The target is a HAD family hydrolase from Pseudomonadota.

Target sequence: MKQYDLFIFDWDGTLMNTTQTIVDATIHACRALDLTVVSDQDARSIIGKSFVEVVSDIVPELRGNPELLQRFTAVYERYLNDHTLDNPLFSHVKELLDKLSADGKLLAVATGRSRVMLDDILKGTGFGHYFILTKTACECFSKPHPQMIEEILEITMIDKSKALMIGDTSHDIHMAHNAGIDAVGVCHGAQARSELSACNPKYLLNDITELYNLYMEA

Starting minibinder: MSHFEKTKRLFRKAMKSGDLEYLEGVLKIIAHAYRNYEFTPEEEKELEQMLEDLREKIKEEEAKEAQ

Structure prediction before any mutation:
């Protein structure tokens, strides 16, 4: 893994153990507005994409109703703001990021979160200093569109062969492949090993601890 | 576009910003490029000056936030 110069991370379900909090926020917003309550599976299906672009696909009352979508999004975001920082980072995330930084690697985030939410998370965790660049779905087309990665590559001037995407959903792996870069699937997040395996990532790992150990052994 | 031309574009955009985190990120990107790509001796001198200018701008922005 020391051949890579640029490491691009998803946040939720990859670095921070927040998958259930996102599911809970979606269900909470359905209940708070007396809408059809989505299943855990449907709420998980939109993790990693732009929330406002895709939530109407799983909550039918929101289709064609921009005022209700705005209220739904506000309730959802309020819940996330209140609860995201209650969740831990996954084991060995700090150690991995410290080592990558010490080795002169460039670190970036590509997330389905909004800019405001990501900035609050980075401030609240104190982890913002690791990342030279962050991209969010509100600034780009949502995953699996390659735009977030393509913009990171353009700005950093890193060759595609030297960039690695790390994520926990098929959307992360497809986004990486659509941009022509290698991907790591981590199984500790939103999607199971079998779902990630079907996307043919370059590496399929249990968690960030395994990624850290693999990086240290190279 | 050459790595040098991309670096100059990135540098010029960064020097218009007062965002400390953005400036620090651009410093890291340009430093990485300087270490890892080939440049002419003239381009190397310009890159060294860009890095020094970014470091100075970062110090100036840090001083503003301390006040």
């Amino acid at each position: 893994m020391k051949q890579y110069d640029l490491f691009i991370f998803d946040w939720d379900g990859t670095l921070m153990n927040t998958t259930q909090t996102i599911v809970d926020a979606t269900i909470h917003a359905c209940r708070a507005l007396d809408l059809t309550v989505v299943s855990d599976q449907d709420a998980r299906s939109i993790i990693g994409k732009s929330f406002v672009e895709v939530v109407s696909d799983i909550v039918p009352e929101l289709r064609g109703n921009p005022e209700l979508l705005q209220r739904f999004t506000a309730v959802y975001e309020r819940y996330l703001n209140d609860h995201t920082l209650d969740n831990p980072l996954f084991s060995h995330v700090k150690e991995l990021l410290d080592k990558l930084s010490a080795d002169g690697k460039l670190l970036a985030v590509a997330t389905g979160r909004s800019r405001v939410m990501l900035d609050d998370i980075l401030k609240g965790t104190g982890f913002g200093h690791y990342f030279i660049l962050t991209k969010t779905a509100c600034e780009c087309f949502s995953k699996p569109h390659p735009q977030m990665i393509e913009e990171i590559l353009e700005i950093t001037m890193i060759d595609k062969s030297k960039a690695l995407m790390i994520g926990d959903t098929s959307h992360d792996i497809h986004m990486a492949h659509n941009a022509g870069i290698d991907a790591v699937g981590v199984c500790h997040g939103a999607q199971a090993r079998s779902e990630l395996s079907a996307c043919n990532p370059k590496y399929l790992l249990n968690d960030i601890t395994e990624l850290y150990n693999l990086y240290m052994e190279a | 576009m050459s790595h040098f031309e991309k670096t100059k574009r990135l540098f010029r955009k960064a020097m218009k910003s007062g965002d400390l985190e953005y400036l620090e990120g651009v410093l890291k990107i340009i430093a990485h490029a300087y270490r890892n790509y080939e440049f002419t001796p003239e381009e190397e001198k310009e890159l060294e000056q860009m890095l020094e200018d970014l470091r100075e701008k970062i110090k100036e922005e840090e001083a503003k936030e301390a006040q």

All structures and outcomes here come from computed predictions, not from binding measurements.

## Candidate 1: position 37

Lysine in place of the binder's Tyr37 was predicted to be damaging. From its loop, the tyrosine had hydrogen-bonded to the backbone of target Met157, whereas lysine found no lasting partner. Binder Arg35 gained a hydrogen bond to the backbone of target Gly104, apparently too little to compensate. The starting sequence remained the working design.

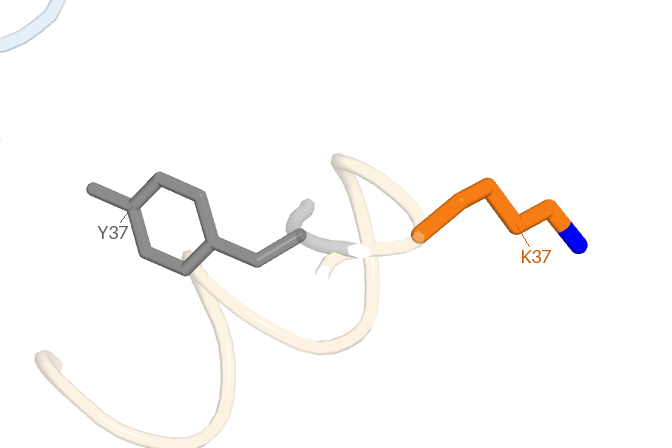
Lysine (orange) in place of Tyr37 (gray), with the old binder overlaid on the new pose and no target residue, otherwise blue, near enough to draw. Only one of the repeated predictions is pictured each time, with dashes for its possible hydrogen bonds; a bond that most other predictions lack is treated as absent in the text.

## Candidate 2: positions 6 and 29

With histidine in place of Lys6 and phenylalanine in place of Ile29, the design ranked far worse. Lys6, on the first helix, had rested against target Met157, and Ile29, on the second, against Ile132 and Thr156. The candidate could not be placed reliably on the target, and either substitution might have been responsible.

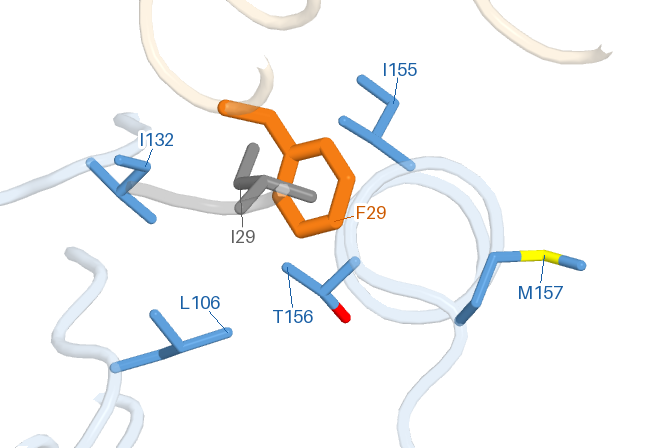
Phenylalanine in place of Ile29, with target Leu106, Ile132, Ile155, Thr156 and Met157.

## Candidate 3: positions 28 and 37

Histidine in place of Lys28, together with leucine in place of Tyr37, was predicted to weaken binding greatly. Lys28, on the second helix, had lain against target Ile132 and hydrogen-bonded to the backbone of His129. Histidine is shorter, and leucine lacks tyrosine's hydroxyl, so both backbone bonds may have suffered, but the modelled complex was too uncertain to tell.

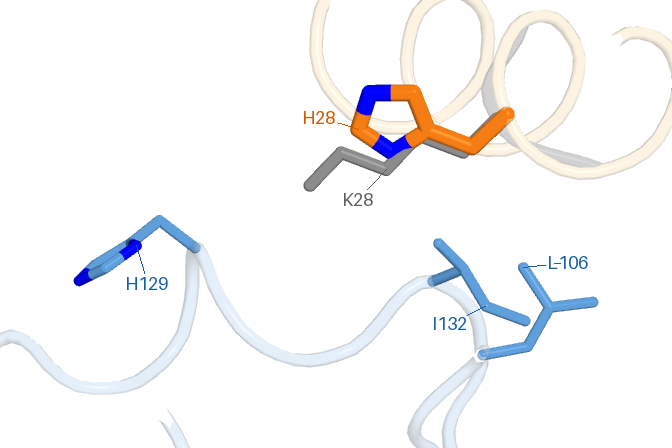
Histidine in place of Lys28, with target Leu106, His129 and Ile132.

## Candidate 4: positions 29 and 33

The modelled interaction got much weaker with methionine in place of Ile29 and serine in place of Ala33. This exchanged the branched side chain against target Ile132 and Thr156 for a flexible one, and added a hydroxyl where alanine had grazed Met157. No dependable binding arrangement emerged, and the two effects could not be separated.

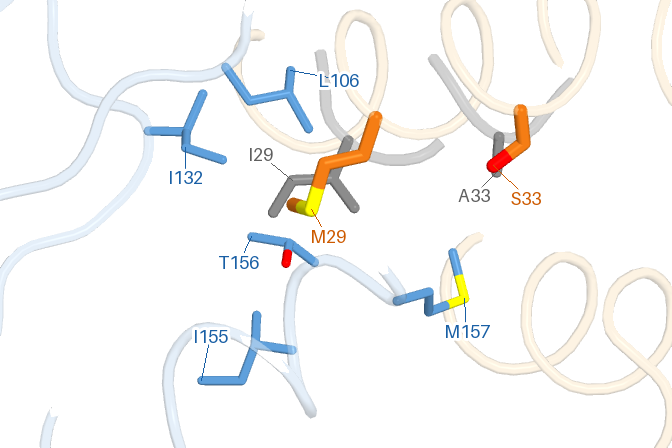
Methionine in place of Ile29 and serine in place of Ala33, with target Leu106, Ile132, Ile155, Thr156 and Met157.

## Candidate 5: position 32

Tryptophan in place of His32, on the second helix, ranked worse. It kept histidine's contacts with target Asp5 and Leu106, reached Ile158 and hydrogen-bonded to the backbone of Gly104, while binder Ile29 gained contact with Ile155. However, Lys28 lost its bond to target His129. The larger ring may have shifted the helix, offsetting its local gains.

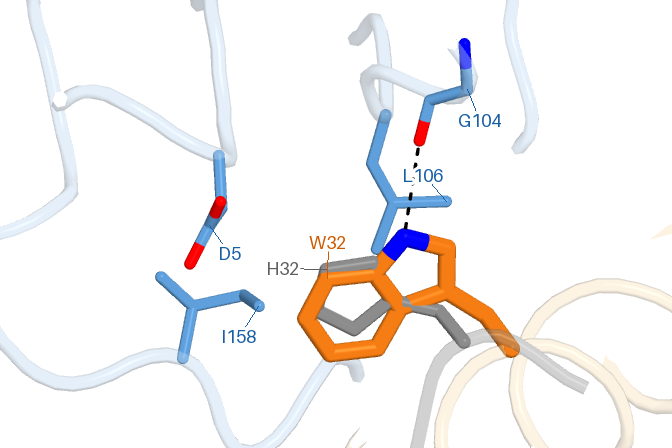
Tryptophan in place of His32, with target Asp5, Gly104, Leu106 and Ile158.

## Candidate 6: position 33

Threonine in place of Ala33 was predicted to weaken binding. It pressed more fully against target Met157 than alanine had, but binder Tyr37 lost its hydrogen bond to that residue's backbone. The added bulk plausibly disturbed the loop's approach.

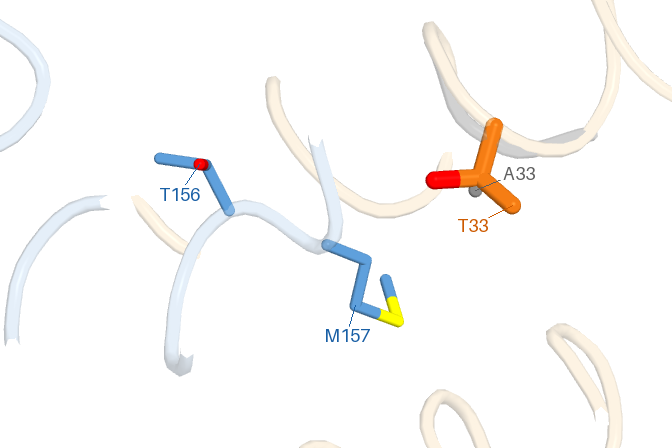
Threonine in place of Ala33, with target Thr156 and Met157.

## Candidate 7: position 25

Tryptophan in place of Gly25 was predicted to be severely damaging. The glycine, on the second helix, had only skimmed target Ile132, and with tryptophan the binder's placement became uncertain. There was probably too little room for a large ring.

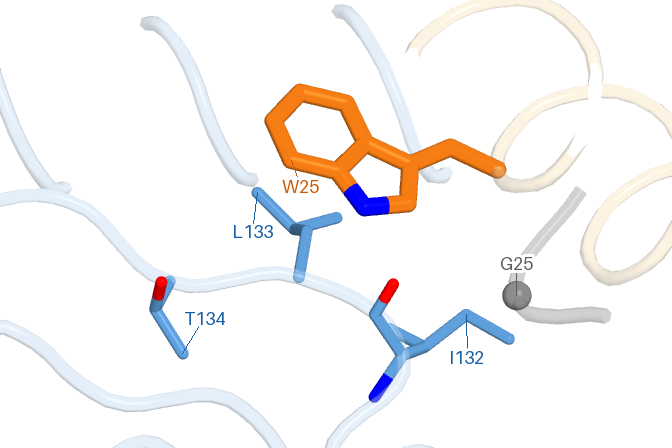
Tryptophan in place of Gly25, with target Ile132, Leu133 and Thr134.

## Candidate 8: position 6

Arginine in place of Lys6 was predicted to be tolerated, ranking about the same. It preserved the contact with target Met157 and engaged Glu154 through a salt bridge and a backbone hydrogen bond. Binder Arg35 also bonded to target Gly104, but Lys28 let go of His129, so gains and losses may have cancelled. The working design was still the starting sequence.

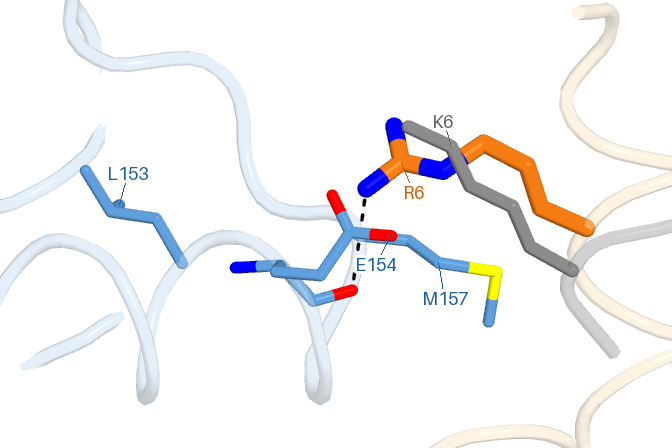
Arginine in place of Lys6, with target Leu153, Glu154 and Met157.

## Candidate 9: positions 28 and 37

A candidate with valine in place of Lys28 and phenylalanine in place of Tyr37 ranked far worse. Neither new side chain can donate a hydrogen bond, which may have cost the links to the backbone of target His129 and Met157. With no trustworthy model of the complex, neither substitution could be singled out.

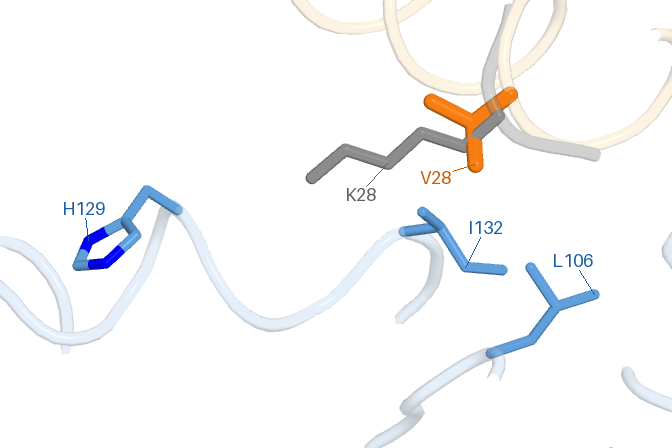
Valine in place of Lys28, with target Leu106, His129 and Ile132.

## Candidate 10: position 21

Leucine in place of Glu21 was predicted to be advantageous. The glutamate, on the second helix, had made no persistent target contact; leucine brushed His129, and binder Arg35 bonded to the backbone of Gly104. A nonpolar side chain may suit this edge because it sheds water more easily than a charged one, although so light a contact is only a partial explanation. This became the working design.

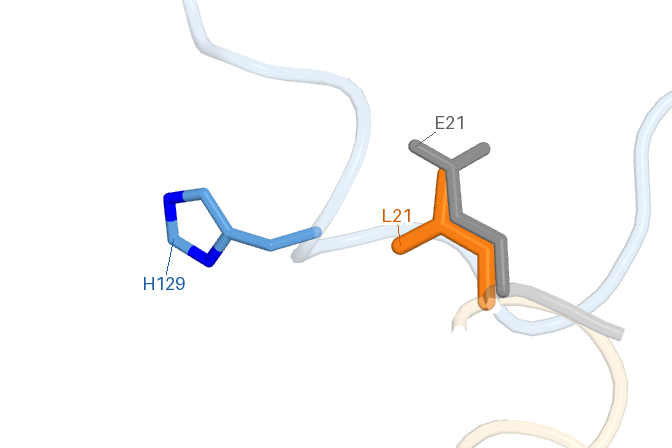
Leucine in place of Glu21, with target His129.

## Candidate 11: position 7

Tryptophan in place of Thr7, on the first helix, made the modelled interaction much weaker than the working design's. It turned a glancing contact with target Met157 into a fuller one, while binder His3 settled against Met157 and Leu21 against His129. These gains did not explain the result, though the large ring may have strained the fit.

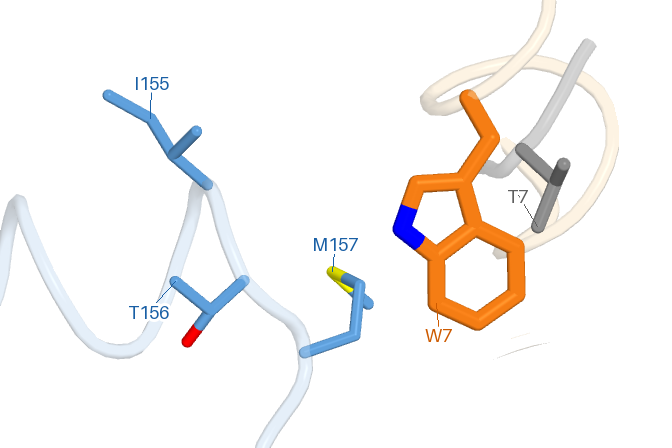
Tryptophan in place of Thr7, with target Ile155, Thr156 and Met157.

## Candidate 12: positions 7 and 28

Serine in place of Thr7 and arginine in place of Lys28 were together predicted to strengthen binding. Serine, like threonine, only grazed target Met157, and arginine retained both the bond to the His129 backbone and the contact with Ile132. Binder His3 now lay against Met157, and Leu21 against Gly128 and His129. The binder may have seated more snugly, but neither substitution could be credited alone. Both joined Leu21 in the working design.

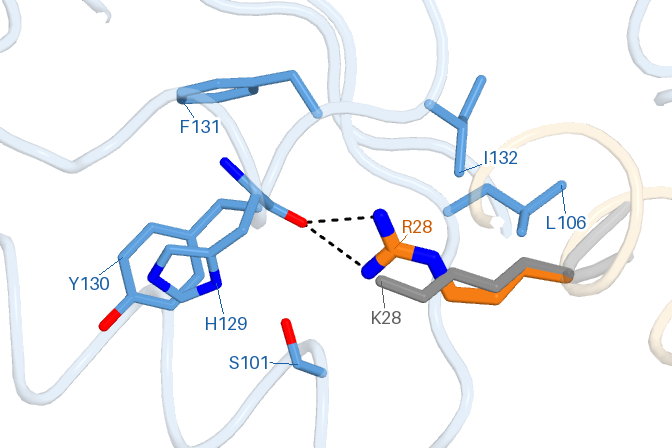
Arginine in place of Lys28, with target Ser101, Leu106, His129, Tyr130, Phe131 and Ile132.

## Candidate 13: position 25

Alanine in place of Gly25 ranked worse than the working design. Its methyl group made firmer contact with target Ile132, but binder Leu21 lost touch with Gly128. Together with the tryptophan result, this suggested that even a small side chain here holds the helix away from the target.

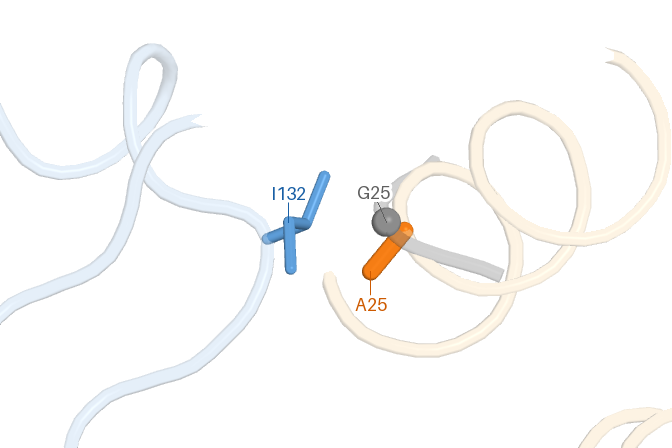
Alanine in place of Gly25, with target Ile132.

## Candidate 14: position 3

Tyrosine in place of His3, on the first helix, left predicted binding essentially unchanged. Both rings rested against target Met157, suggesting that either can cover this nonpolar side chain. The working design kept histidine.

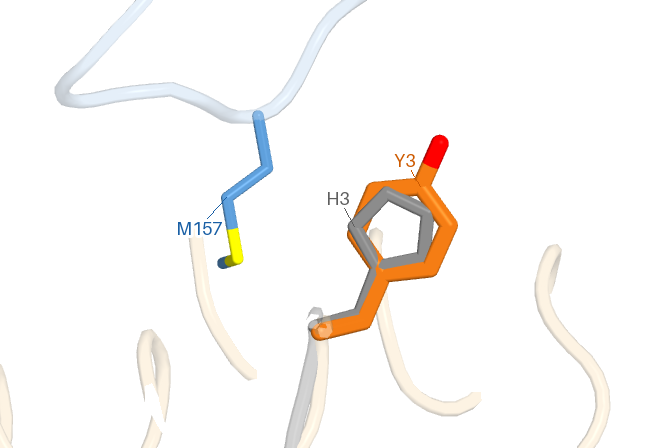
Tyrosine in place of His3, with target Met157.

## Candidate 15: position 37

Lysine in place of Tyr37, now in the updated working design, was predicted to be highly damaging. Again the bond to the backbone of target Met157 vanished, and lysine made no stable contact. Binder Leu10 gained contact with target Ile155 while Leu21 lost Gly128, hinting that the binder shifted without its loop anchor.

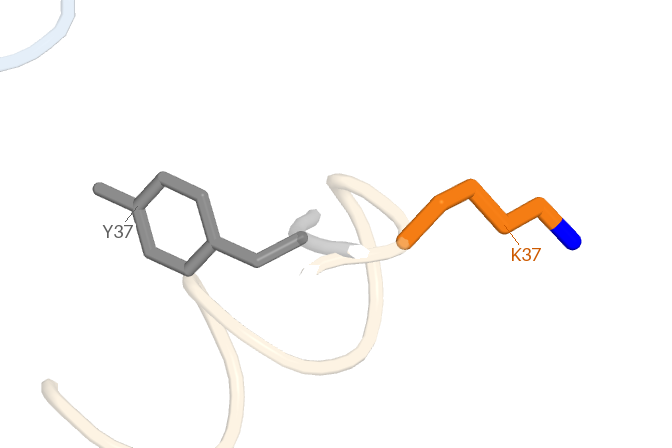
Lysine in place of Tyr37, with the old binder overlaid on the new pose and no target residue near enough to draw.

## The resulting design

Candidate 12 was the best overall, carrying serine in place of Thr7, leucine in place of Glu21 and arginine in place of Lys28. It ranked far better than the start, and its interface was predicted with confidence.

Final sequence: MSHFEKSKRLFRKAMKSGDLLYLEGVLRIIAHAYRNYEFTPEEEKELEQMLEDLREKIKEEEAKEAQ

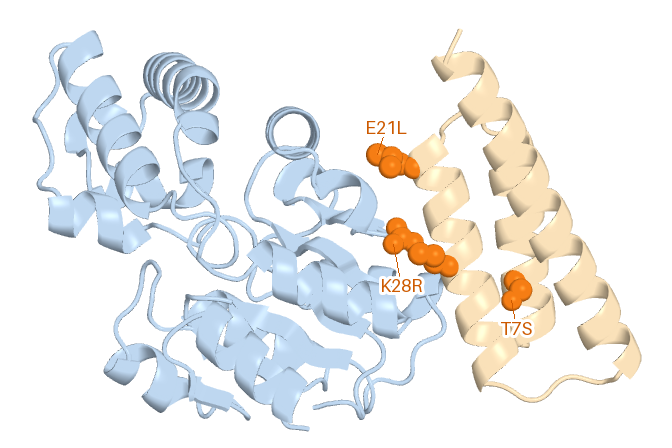
The whole final complex, with the target pale blue, the binder pale orange and the side chains that differ from the start as orange spheres.

The predictions favor a binder that covers the target's nonpolar side chains while hydrogen-bonding to its backbone. On the first helix, that means histidine or tyrosine at position 3 against target Met157, and lysine or arginine at position 6, where the final model also showed a salt bridge to Glu154. On the second helix, they favor leucine at 21 against target Gly128 and His129, and a long, basic residue at 28 that crosses Ile132 and bonds to the His129 backbone. Binder Ile29 covers Ile132 and Thr156, although it was never varied alone, and His32 lies against Asp5, Leu106 and Ile158. Binder Arg35 and Tyr37 supply hydrogen bonds to the backbone of Gly104 and Met157, respectively.

The predictions disfavor replacing Tyr37 with lysine and adding bulk where the fit appears close. They favor glycine at 25, alanine at 33, a small residue at 7 and histidine over tryptophan at 32. Larger residues at these positions often made extra local contacts, yet the designs ranked worse.